# Mutating an antibody Fv against an ArsR family regulator

The target was a DNA-binding transcriptional regulator of the ArsR family, from Actinomycetes.

Target sequence: MDPAARPAAALVPLLGAPRARLLALLGEPLPTVELARRLRVTPSAVSQHLRVLHAAGLVARARDGRHVLYRRSPLGEELARTGEPPDPRP

Starting Fv, numbered sequentially along each chain: VH: EVQLVQSGAEVKKPGSSVKVSCKASGGTFRNYEISWVRQAPGQGLEWMGVIVPIVDTTDYAQKFQGRVTITADESTSTAYMELSSLRSEDTAVYYCARKGLGGPRSNAFYWGQGTLVTVSS VL: NFMLTQPHSVSESPGKTVTISCTRSSGNIGISWVQWYQQRPGSAPTTVIYRNNERPSGVPDRFSGSIDSSSNSASLTISGLKTEDEADYYCQSRDVSRGELVFGGGTKLTVL

The predicted pose of the binder on its target:
Amino acid sequence: MDPAARPAAALVPLLGAPRARLLALLGEPLPTVELARRLRVTPSAVSQHLRVLHAAGLVARARDGRHVLYRRSPLGEELARTGEPPDPRP
Amino acid sequence: EVQLVQSGAEVKKPGSSVKVSCKASGGTFRNYEISWVRQAPGQGLEWMGVIVPIVDTTDYAQKFQGRVTITADESTSTAYMELSSLRSEDTAVYYCARKGLGGPRSNAFYWGQGTLVTVSS
Amino acid sequence: NFMLTQPHSVSESPGKTVTISCTRSSGNIGISWVQWYQQRPGSAPTTVIYRNNERPSGVPDRFSGSIDSSSNSASLTISGLKTEDEADYYCQSRDVSRGELVFGGGTKLTVL
């Protein structure tokens, strides 16, 4: 049984792999440089994907002084929840 | 119902290595962030490192850089932590903890039962 | 690169309310999510609060979490204390610049 129905894998046909990975990583706020490091791509490439996700309402920016972080928006949280396995025991 | 099951306790001599396993169930391993955290007797929780399989990255706490290796085998849904050059102060319970990379409910960490590693001569 | 400071111990009587603080030494407490863990003697930690103030399934609503930006701290509040709440409690946040988990030193809660 291919477990490809998991949240990140299920979103790849819809978003493409880079944006699906970004959406998965953004369950917590992260700056562009850290996203770029984790994805092994340039910050410019990440910024292009974030611009698309932000325009689609799937991510939001958060500020801490001069530092800008991204996180999933409420809509992005719902999309990422698609195919999520049931919550395990407390 | 246990979601993370770790390998059994080990007794090691100084200078040797230990490799602890952490088997996850109930979903693909790719969609988890898996951290390793240890706790020396009577002490607090200490983060050692993390693996994020979907983006194929690992990061280690500076204290353990060079001595710790964290890996994952997606086909068996098992993560591993290997700590080398063991010293007596490495005596601790070693935990794996996972959180999902999906929706909000998966942001909570869920912990394995812990693996006691005792380092003595 | 910051520390999370918790009181070493707190105590309170059954039925009462206790609050455990978690103060961040530098940077903004609100920049990343705070989680709270309960650890009973001999057991693994279990999450009682995540995303600052949300409860995992099965955690009673007498457990609550909050953030206070003016004191740069998070708090775990346990109302209607029961003897089974006697445990160590850890706060945890993430250093967003490094992706590292940072734990507070832990608080021993005694229910007298």
């Amino acid at each position: 049984m291919d477990p490809a129905a998991r949240p990140a894998a299920a979103l790849v046909p819809l978003l493409g792999a880079p944006r699906a990975r970004l959406l998965a990583l953004l369950g917590e706020p992260l700056p562009t440089v850290e996203l770029a490091r984790r994805l092994r791509v340039t910050p410019s490439a990440v910024s292009q994907h974030l611009r698309v996700l932000h325009a689609a309402g799937l991510v939001a920016r958060a500020r801490d002084g001069r530092h800008v972080l991204y996180r999933r928006s409420p809509l992005g949280e719902e999309l990422a929840r698609t195919g999520e396995p049931p919550d395990p025991r407390p | 119902e246990v979601q993370l099951v770790q390998s059994g306790a080990e007794v090691k001599k100084p200078g040797s290595s230990v490799k602890v396993s952490c088997k996850a169930s109930g979903g693909t391993f790719r969609n988890y962030e898996i951290s390793w955290v240890r706790q020396a007797p009577g002490q607090g929780l200490e983060w050692m490192g993390v693996i994020v399989p979907i983006v194929d990255t690992t990061d280690y706490a500076q204290k353990f850089q060079g001595r710790v290796t964290i890996t994952a085998d997606e086909s068996t849904s098992t993560a591993y932590m290997e700590l080398s050059s063991l010293r007596s102060e490495d005596t601790a319970v070693y935990y794996c903890a996972r959180k999902g990379l999906g929706g909000p409910r998966s942001n909570a960490f869920y912990w394995g039962q812990g693996t006691l590693v005792t380092v003595s001569s | 690169n910051f520390m999370l400071t918790q009181p070493h111990s707190v105590s309170e009587s059954p039925g009462k309310t206790v609050t455990i603080s978690c103060t961040r030494s530098s940077g903004n407490i609100g920049i990343s999510w705070v989680q709270w863990y309960q650890q009973r003697p001999g057991s693994a930690p279990t999450t009682v609060i995540y995303r600052n103030n949300e409860r995992p399934s099965g955690v009673p609503d007498r457990f609550s979490g909050s953030i206070d930006s003016s004191s740069n701290s998070a708090s775990l509040t346990i109302s209607g204390l029961k003897t089974e709440d006697e445990a160590d409690y850890y706060c945890q946040s993430r250093d967003v610049s490094r992706g590292e988990l940072v734990f507070g030193g832990g608080t021993k809660l005694t229910v007298l």

All structures and binding outcomes here were computed, and none came from an experiment.

## 1. VH D56Y/T57E/S106A

For binding to the target, VH D56Y/T57E/S106A was predicted to be severely detrimental. Originally, VH Asp56 made a backbone hydrogen bond to target Arg40, VH Thr57 lay against target Arg38, and VH Ser106 hydrogen-bonded to target Glu84. Alanine lacks serine's hydroxyl, but the mutant could not be placed reliably, so the damage could not be traced to one mutation.

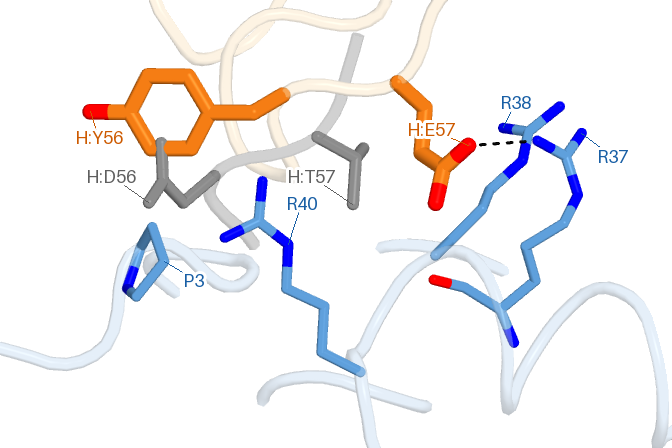
VH D56Y/T57E near target Arg37, Arg38 and Arg40, with old side chains gray, new ones orange and target residues blue. The close-ups each come from a single predicted structure, whose polar contacts are dashed; the text follows the consensus of the predictions, so the two can differ.

## 2. VH P104G and VL W33I

The VH P104G plus VL W33I form was predicted to perform far worse than the running best, still the starting design. VH Pro104 had rested on target Glu77 and Arg81, while VL Trp33 covered target Glu28 and Arg71 and hydrogen-bonded to the Gly27 backbone. No dependable complex emerged. A looser CDR-H3, the missing aromatic ring, or both may have been responsible.

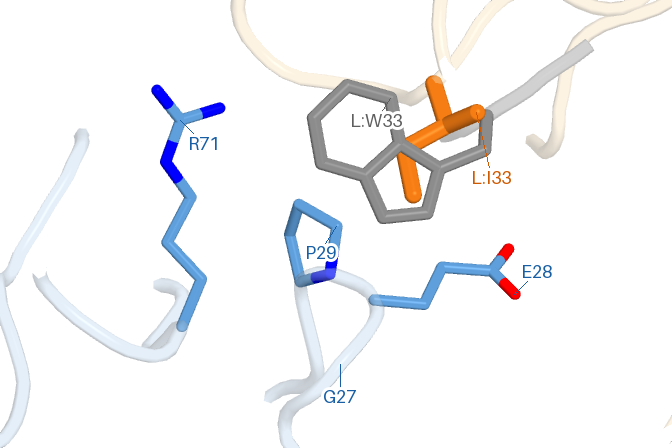
VL W33I beside target Gly27, Glu28, Pro29 and Arg71.

## 3. VH I54Y/V55Y and VL R98Q

With VH I54Y/V55Y and VL R98Q applied, binding was expected to persist about unchanged. Both CDR-H2 tyrosines hydrogen-bonded to the target's N-terminal residues, and VH Tyr55 also bonded to target Arg38. VL Gln98 made no lasting contact. The binder shifted, however, losing the links from VH Asp56 to target Arg40 and VH Asp59 to target Arg37. Gains and losses apparently cancelled, and the mutations were not kept.

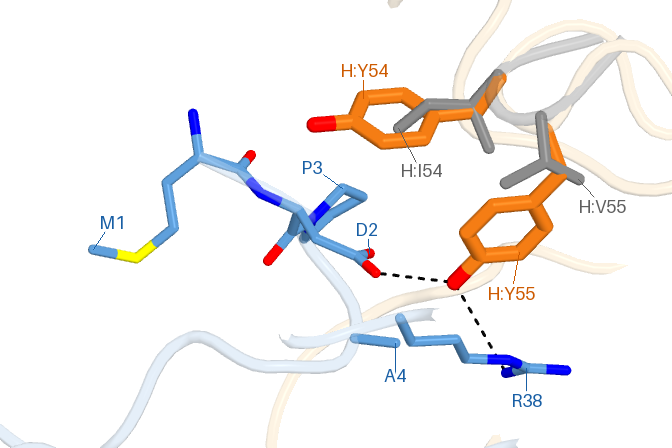
VH I54Y/V55Y near target Met1, Asp2, Pro3 and Arg38, with the old binder laid onto the new pose.

## 4. VL W33Y/L101Q

VL W33Y/L101Q left the Fv an about equally good binder in the prediction. The smaller VL Tyr33 stayed against target Arg71 but gave up tryptophan's contacts with Gly27 and Glu28. VL position 101 had no stable contact either way. Other contacts rearranged, including a possibly compensating salt bridge from VH Asp59 to target Arg38. The starting design stayed.

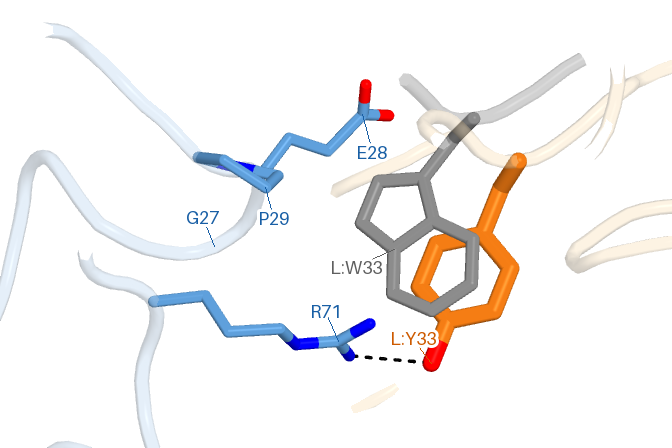
VL W33Y with target Gly27, Glu28, Pro29 and Arg71.

## 5. VH G26A and VL W33Y/G99R

In silico, the affinity of the VH G26A plus VL W33Y/G99R mutant improved over the running best. VL Arg99 reached across target Glu34 and Arg37, where glycine had only grazed Arg38. VL Tyr33 settled on target Glu28 and Pro29, and VH Ala26 made no stable contact. Since W33Y had appeared in a neutral mutant, the added arginine surface was a plausible contributor, despite the like charge nearby. All three were carried forward.

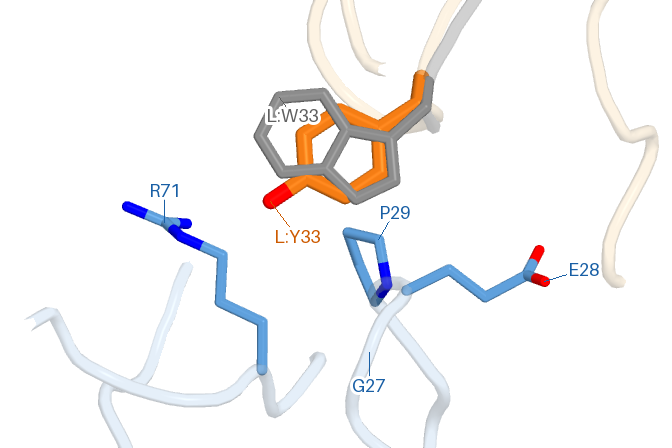
VL W33Y alongside target Gly27, Glu28, Pro29 and Arg71.

## 6. VH V55I and VL Y33F

Assessed computationally, VH V55I with VL Y33F underperformed the running best by a wide margin. VH Val55 had fitted against target Leu25 and Arg38, with a backbone hydrogen bond to Arg40, and VL Tyr33 had lain on target Glu28 and Pro29. Adding a carbon and removing a hydroxyl looked conservative, yet no trustworthy binding mode remained to explain the drop.

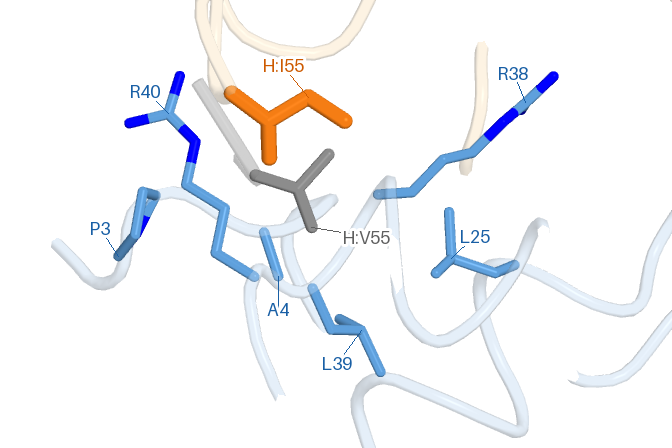
VH V55I near target Leu25, Arg38, Leu39 and Arg40.

## 7. VH D59E/G102E

VH D59E/G102E was computed to be highly detrimental to binding. VH Asp59 had formed a salt bridge with target Arg37 close to Glu34, and the VH Gly102 backbone had bonded to target Arg72. The mutant's placement was uncertain. A longer acid might have felt more repulsion from target Glu34, or a charge might not have suited that spot in CDR-H3.

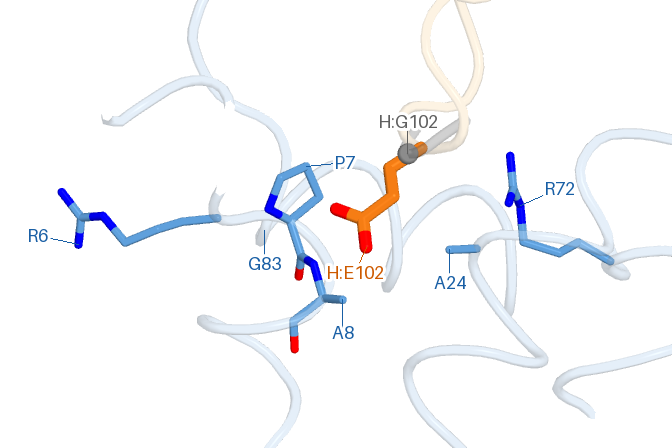
VH G102E laid onto the earlier design's pose, near target Ala24, Arg72 and Gly83.

## 8. VH G100N and VL N28S

Against the target, the VH G100N plus VL N28S form was modelled as performing better than the running best. Neither new side chain held a steady contact, so direct interactions did not explain the gain. The binder shifted, and VH Gly103 made a backbone-to-backbone hydrogen bond with target Ala80 while VH Gly102 released target Arg72. Replacing a glycine may have reshaped CDR-H3. Both mutations were kept.

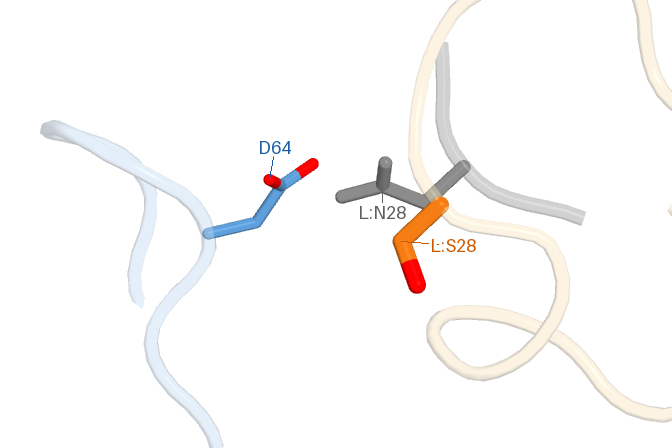
VL N28S and target Asp64.

## 9. VH P53L/G102L

When VH P53L/G102L was applied, binding was predicted to strengthen. VH Gly102 had only brushed the target, whereas leucine nestled among target Leu11, Ala24, Ala80 and Pro85. VH Leu53 made no lasting contact, though VH Arg30 gained one with target Pro88. Covering the nonpolar patch was the likeliest explanation, but the mutations were not tested separately. Both joined the running best.

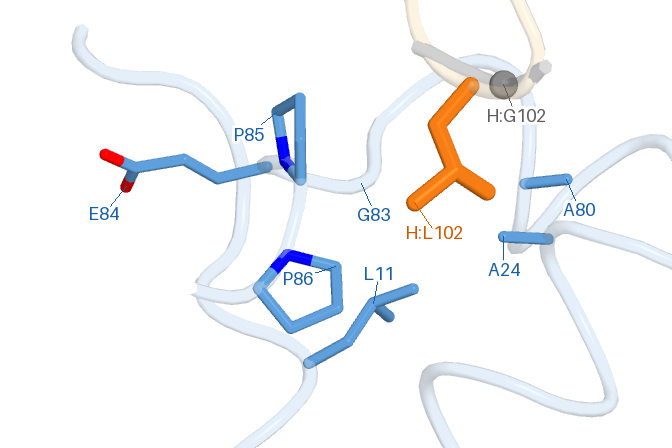
VH G102L among target Leu11, Ala24, Ala80 and Pro85.

## 10. VH L53Y/D56E/K99N

VH L53Y/D56E/K99N left the Fv a much weaker predicted binder. VH Glu56 preserved the backbone bond to target Arg40, and VH Tyr53 found no stable partner. The clearest loss was the salt bridge from VH Lys99 to target Glu28, which the shorter, neutral asparagine could not replace. That charge pair probably mattered, although VL contacts with target Pro29 and Pro31 also rearranged.

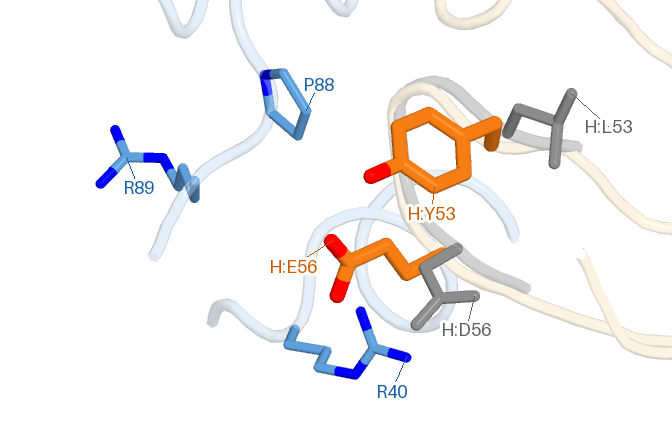
VH L53Y/D56E with target Arg40, Pro88 and Arg89.

## 11. VH L53F/G103Y

In silico, the VH L53F/G103Y mutant's affinity declined sharply relative to the running best. VH Tyr103 traded the backbone bond with target Ala80 for one to Gly83 and touched Pro7, Glu84 and Pro85, while VH Phe53 remained unengaged. The binder shifted, and CDR-H1 lost contacts with target Pro85 and Pro88. The bulky ring may have won its contacts by displacing a better arrangement.

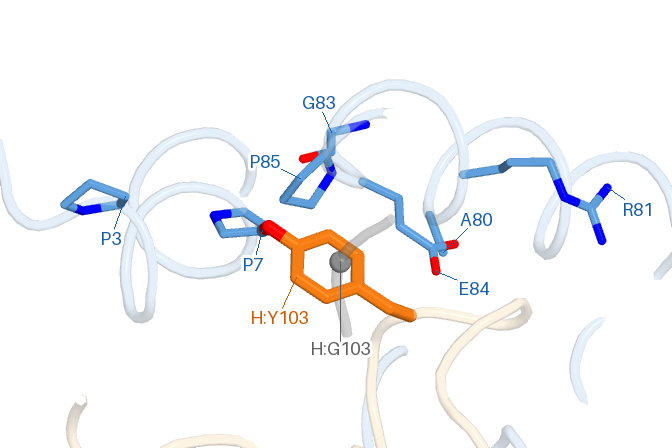
VH G103Y near target Pro7, Ala80, Gly83, Glu84 and Pro85.

## 12. VH D59Y and VL R94S

Once modelled, VH D59Y with VL R94S underperformed the running best. VH Tyr59 hydrogen-bonded to target Glu34 and Arg38 but gave up the salt bridge to Arg37. VL Ser94 lost arginine's salt bridge to target Glu28. The new hydrogen bonds apparently did not repay the lost charge pairs and nearby packing.

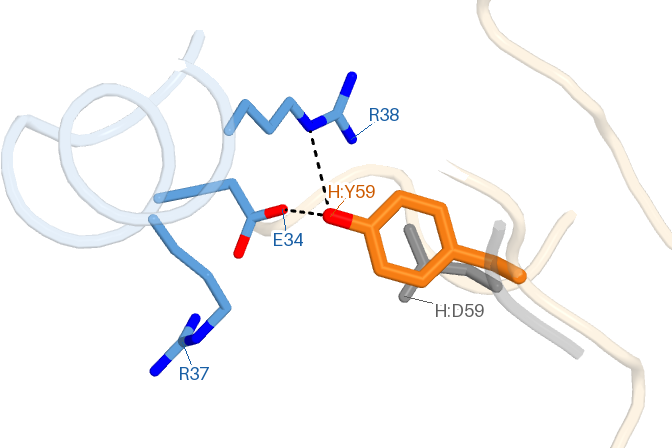
VH D59Y beside target Glu34, Arg37 and Arg38.

## 13. VH V55I/D56G

For predicted binding, VH V55I/D56G was strongly detrimental. VH Ile55 kept valine's contacts and also reached target Arg21, while VH Gly56 lost the backbone bond to target Arg40. The binder moved, and CDR-H1 contacts with target Pro85 and Pro88 disappeared. V55I had also accompanied the large drop in mutant 6, suggesting that isoleucine fitted poorly. Size alone seemed an unlikely reason, since tyrosine had been tolerated in mutant 3.

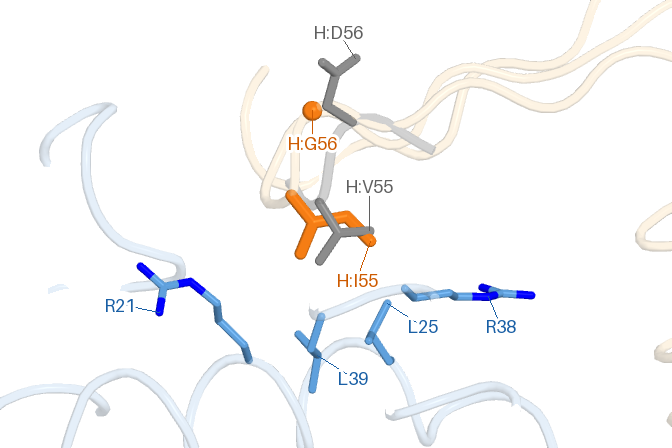
VH V55I/D56G near target Arg21, Leu25, Arg38 and Leu39.

## 14. VH I54L and VL R51Y

The VH I54L plus VL R51Y form was predicted to perform on a par with the running best. VH Leu54 rested on target Pro86 as isoleucine had. VL Tyr51 replaced the salt bridge to target Glu77 with hydrogen bonds to Glu77, Arg72 and the Gly27 backbone, and removed a like charge near Arg72. This looked like an even exchange, and neither mutation was kept.

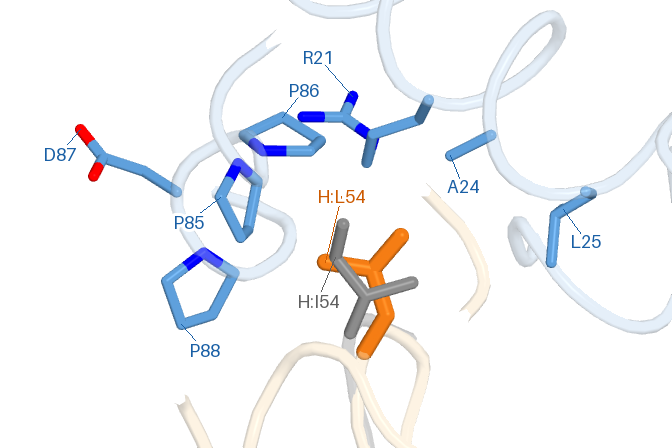
VH I54L near target Leu25, Pro85, Pro86 and Pro88.

## 15. VH R30S/L101W and VL R94K

With VH R30S/L101W and VL R94K applied, binding was expected to weaken. VH Trp101 kept leucine's contacts and added target Leu25 and Glu28, and VL Lys94 preserved the Glu28 salt bridge. VH Ser30, however, touched target Pro7 instead of bonding to the Pro85 and Pro86 backbone, and VH Glu33 ended up near the like-charged target Glu28. Either change could have outweighed the added packing.

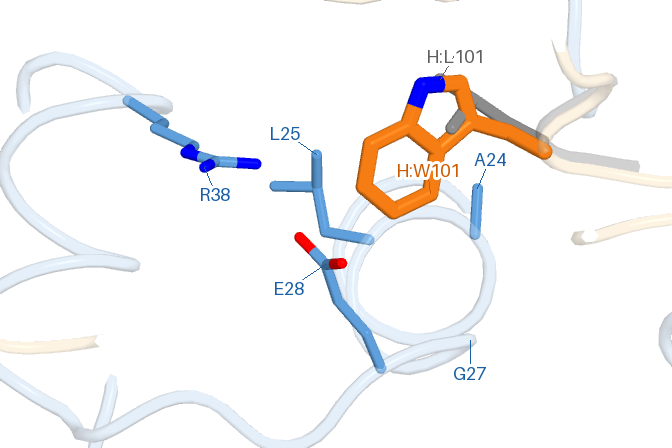
VH L101W beside target Ala24, Leu25 and Glu28.

## 16. VH I54T and VL V96T

VH I54T with VL V96T left the Fv a weaker binder in the model. VH Ile54 had leaned on target Pro86 and VL Val96 on target Pro31, and the threonines largely lost those contacts. Threonine retains the branching but adds a hydroxyl, which probably suited the nonpolar proline rings less well.

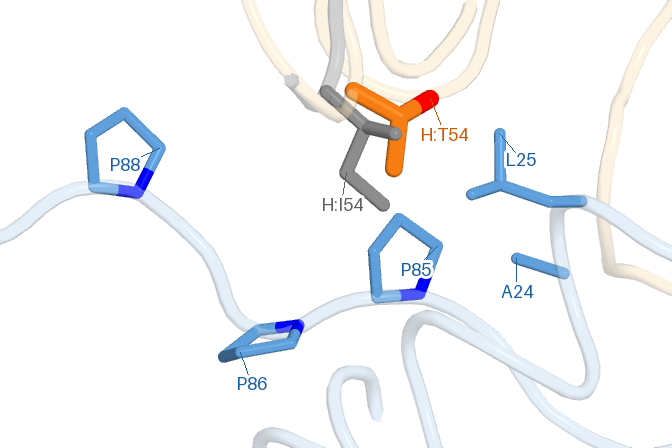
VH I54T with target Leu25, Pro85, Pro86 and Pro88.

## 17. VH A26G/D56G

In silico, the VH A26G/D56G mutant's affinity was on a par with the running best, which stayed. VH position 26 had no stable contact either way, and VH Gly56 only skimmed target Arg40, losing the backbone bond. That bond therefore seemed dispensable, which pointed further toward V55I as the problem in mutant 13.

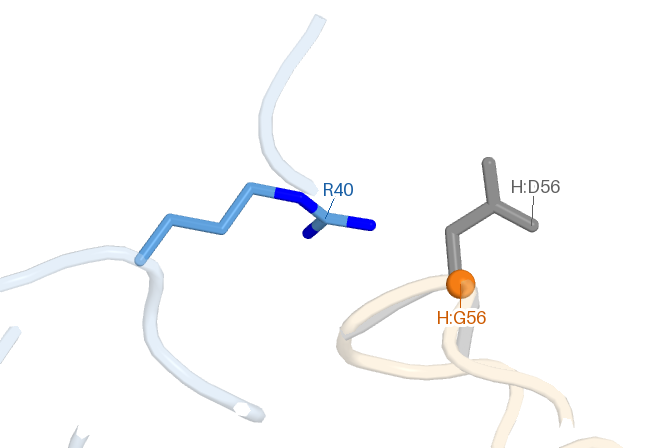
VH D56G and target Arg40.

## The overall best design and what the target wants

Mutant 9 was the overall best, with far better predicted binding than the start and a confidently modelled interface. It carried VH G26A/P53L/G100N/G102L and VL N28S/W33Y/G99R.

Final Fv: VH: EVQLVQSGAEVKKPGSSVKVSCKASAGTFRNYEISWVRQAPGQGLEWMGVIVLIVDTTDYAQKFQGRVTITADESTSTAYMELSSLRSEDTAVYYCARKNLLGPRSNAFYWGQGTLVTVSS VL: NFMLTQPHSVSESPGKTVTISCTRSSGSIGISYVQWYQQRPGSAPTTVIYRNNERPSGVPDRFSGSIDSSSNSASLTISGLKTEDEADYYCQSRDVSRRELVFGGGTKLTVL

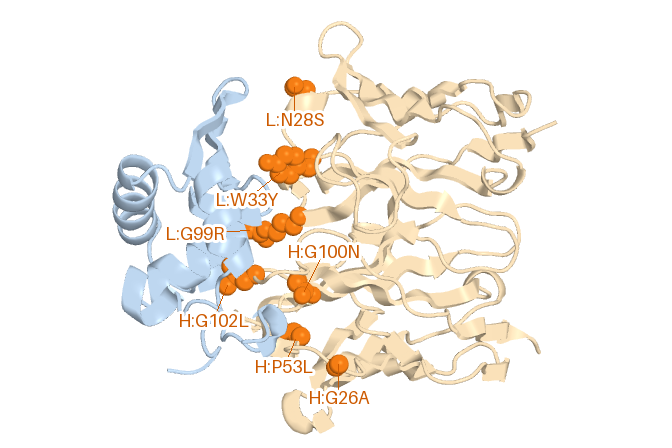
The whole final complex, with the target pale blue, the binder pale orange and side chains that differ from the start as orange spheres.

Because mutations always came in groups, preferences at single positions remained inferences. In CDR-H3, the predictions favored a nonpolar VH Leu102 on target Leu11, Ala24, Ala80 and Pro85, flanked by VH Leu101 and a small VH Gly103 bonding to the Ala80 backbone. They also favored aliphatic side chains at VH 54 and VL 96 against target prolines, valine at VH 55, an aromatic tyrosine or tryptophan at VL 33, and VH Arg30 along the target's proline-rich tail.

Among charged contacts, they favored positive side chains at VH 99 and VL 94 for target Glu28, VH Asp59 for target Arg37, and VL Arg99, which paired with target Glu34 in the final complex. VL 51 accepted arginine or tyrosine opposite target Glu77.

The predictions argued against isoleucine at VH 55, an acid at VH 102, bulk at VH 103, polar replacements at VH 54 and VL 96, and removing the partners of target Glu28. Extra contacts were no guarantee of improvement, particularly when they came with CDR-H1 losing its hold on the target's tail.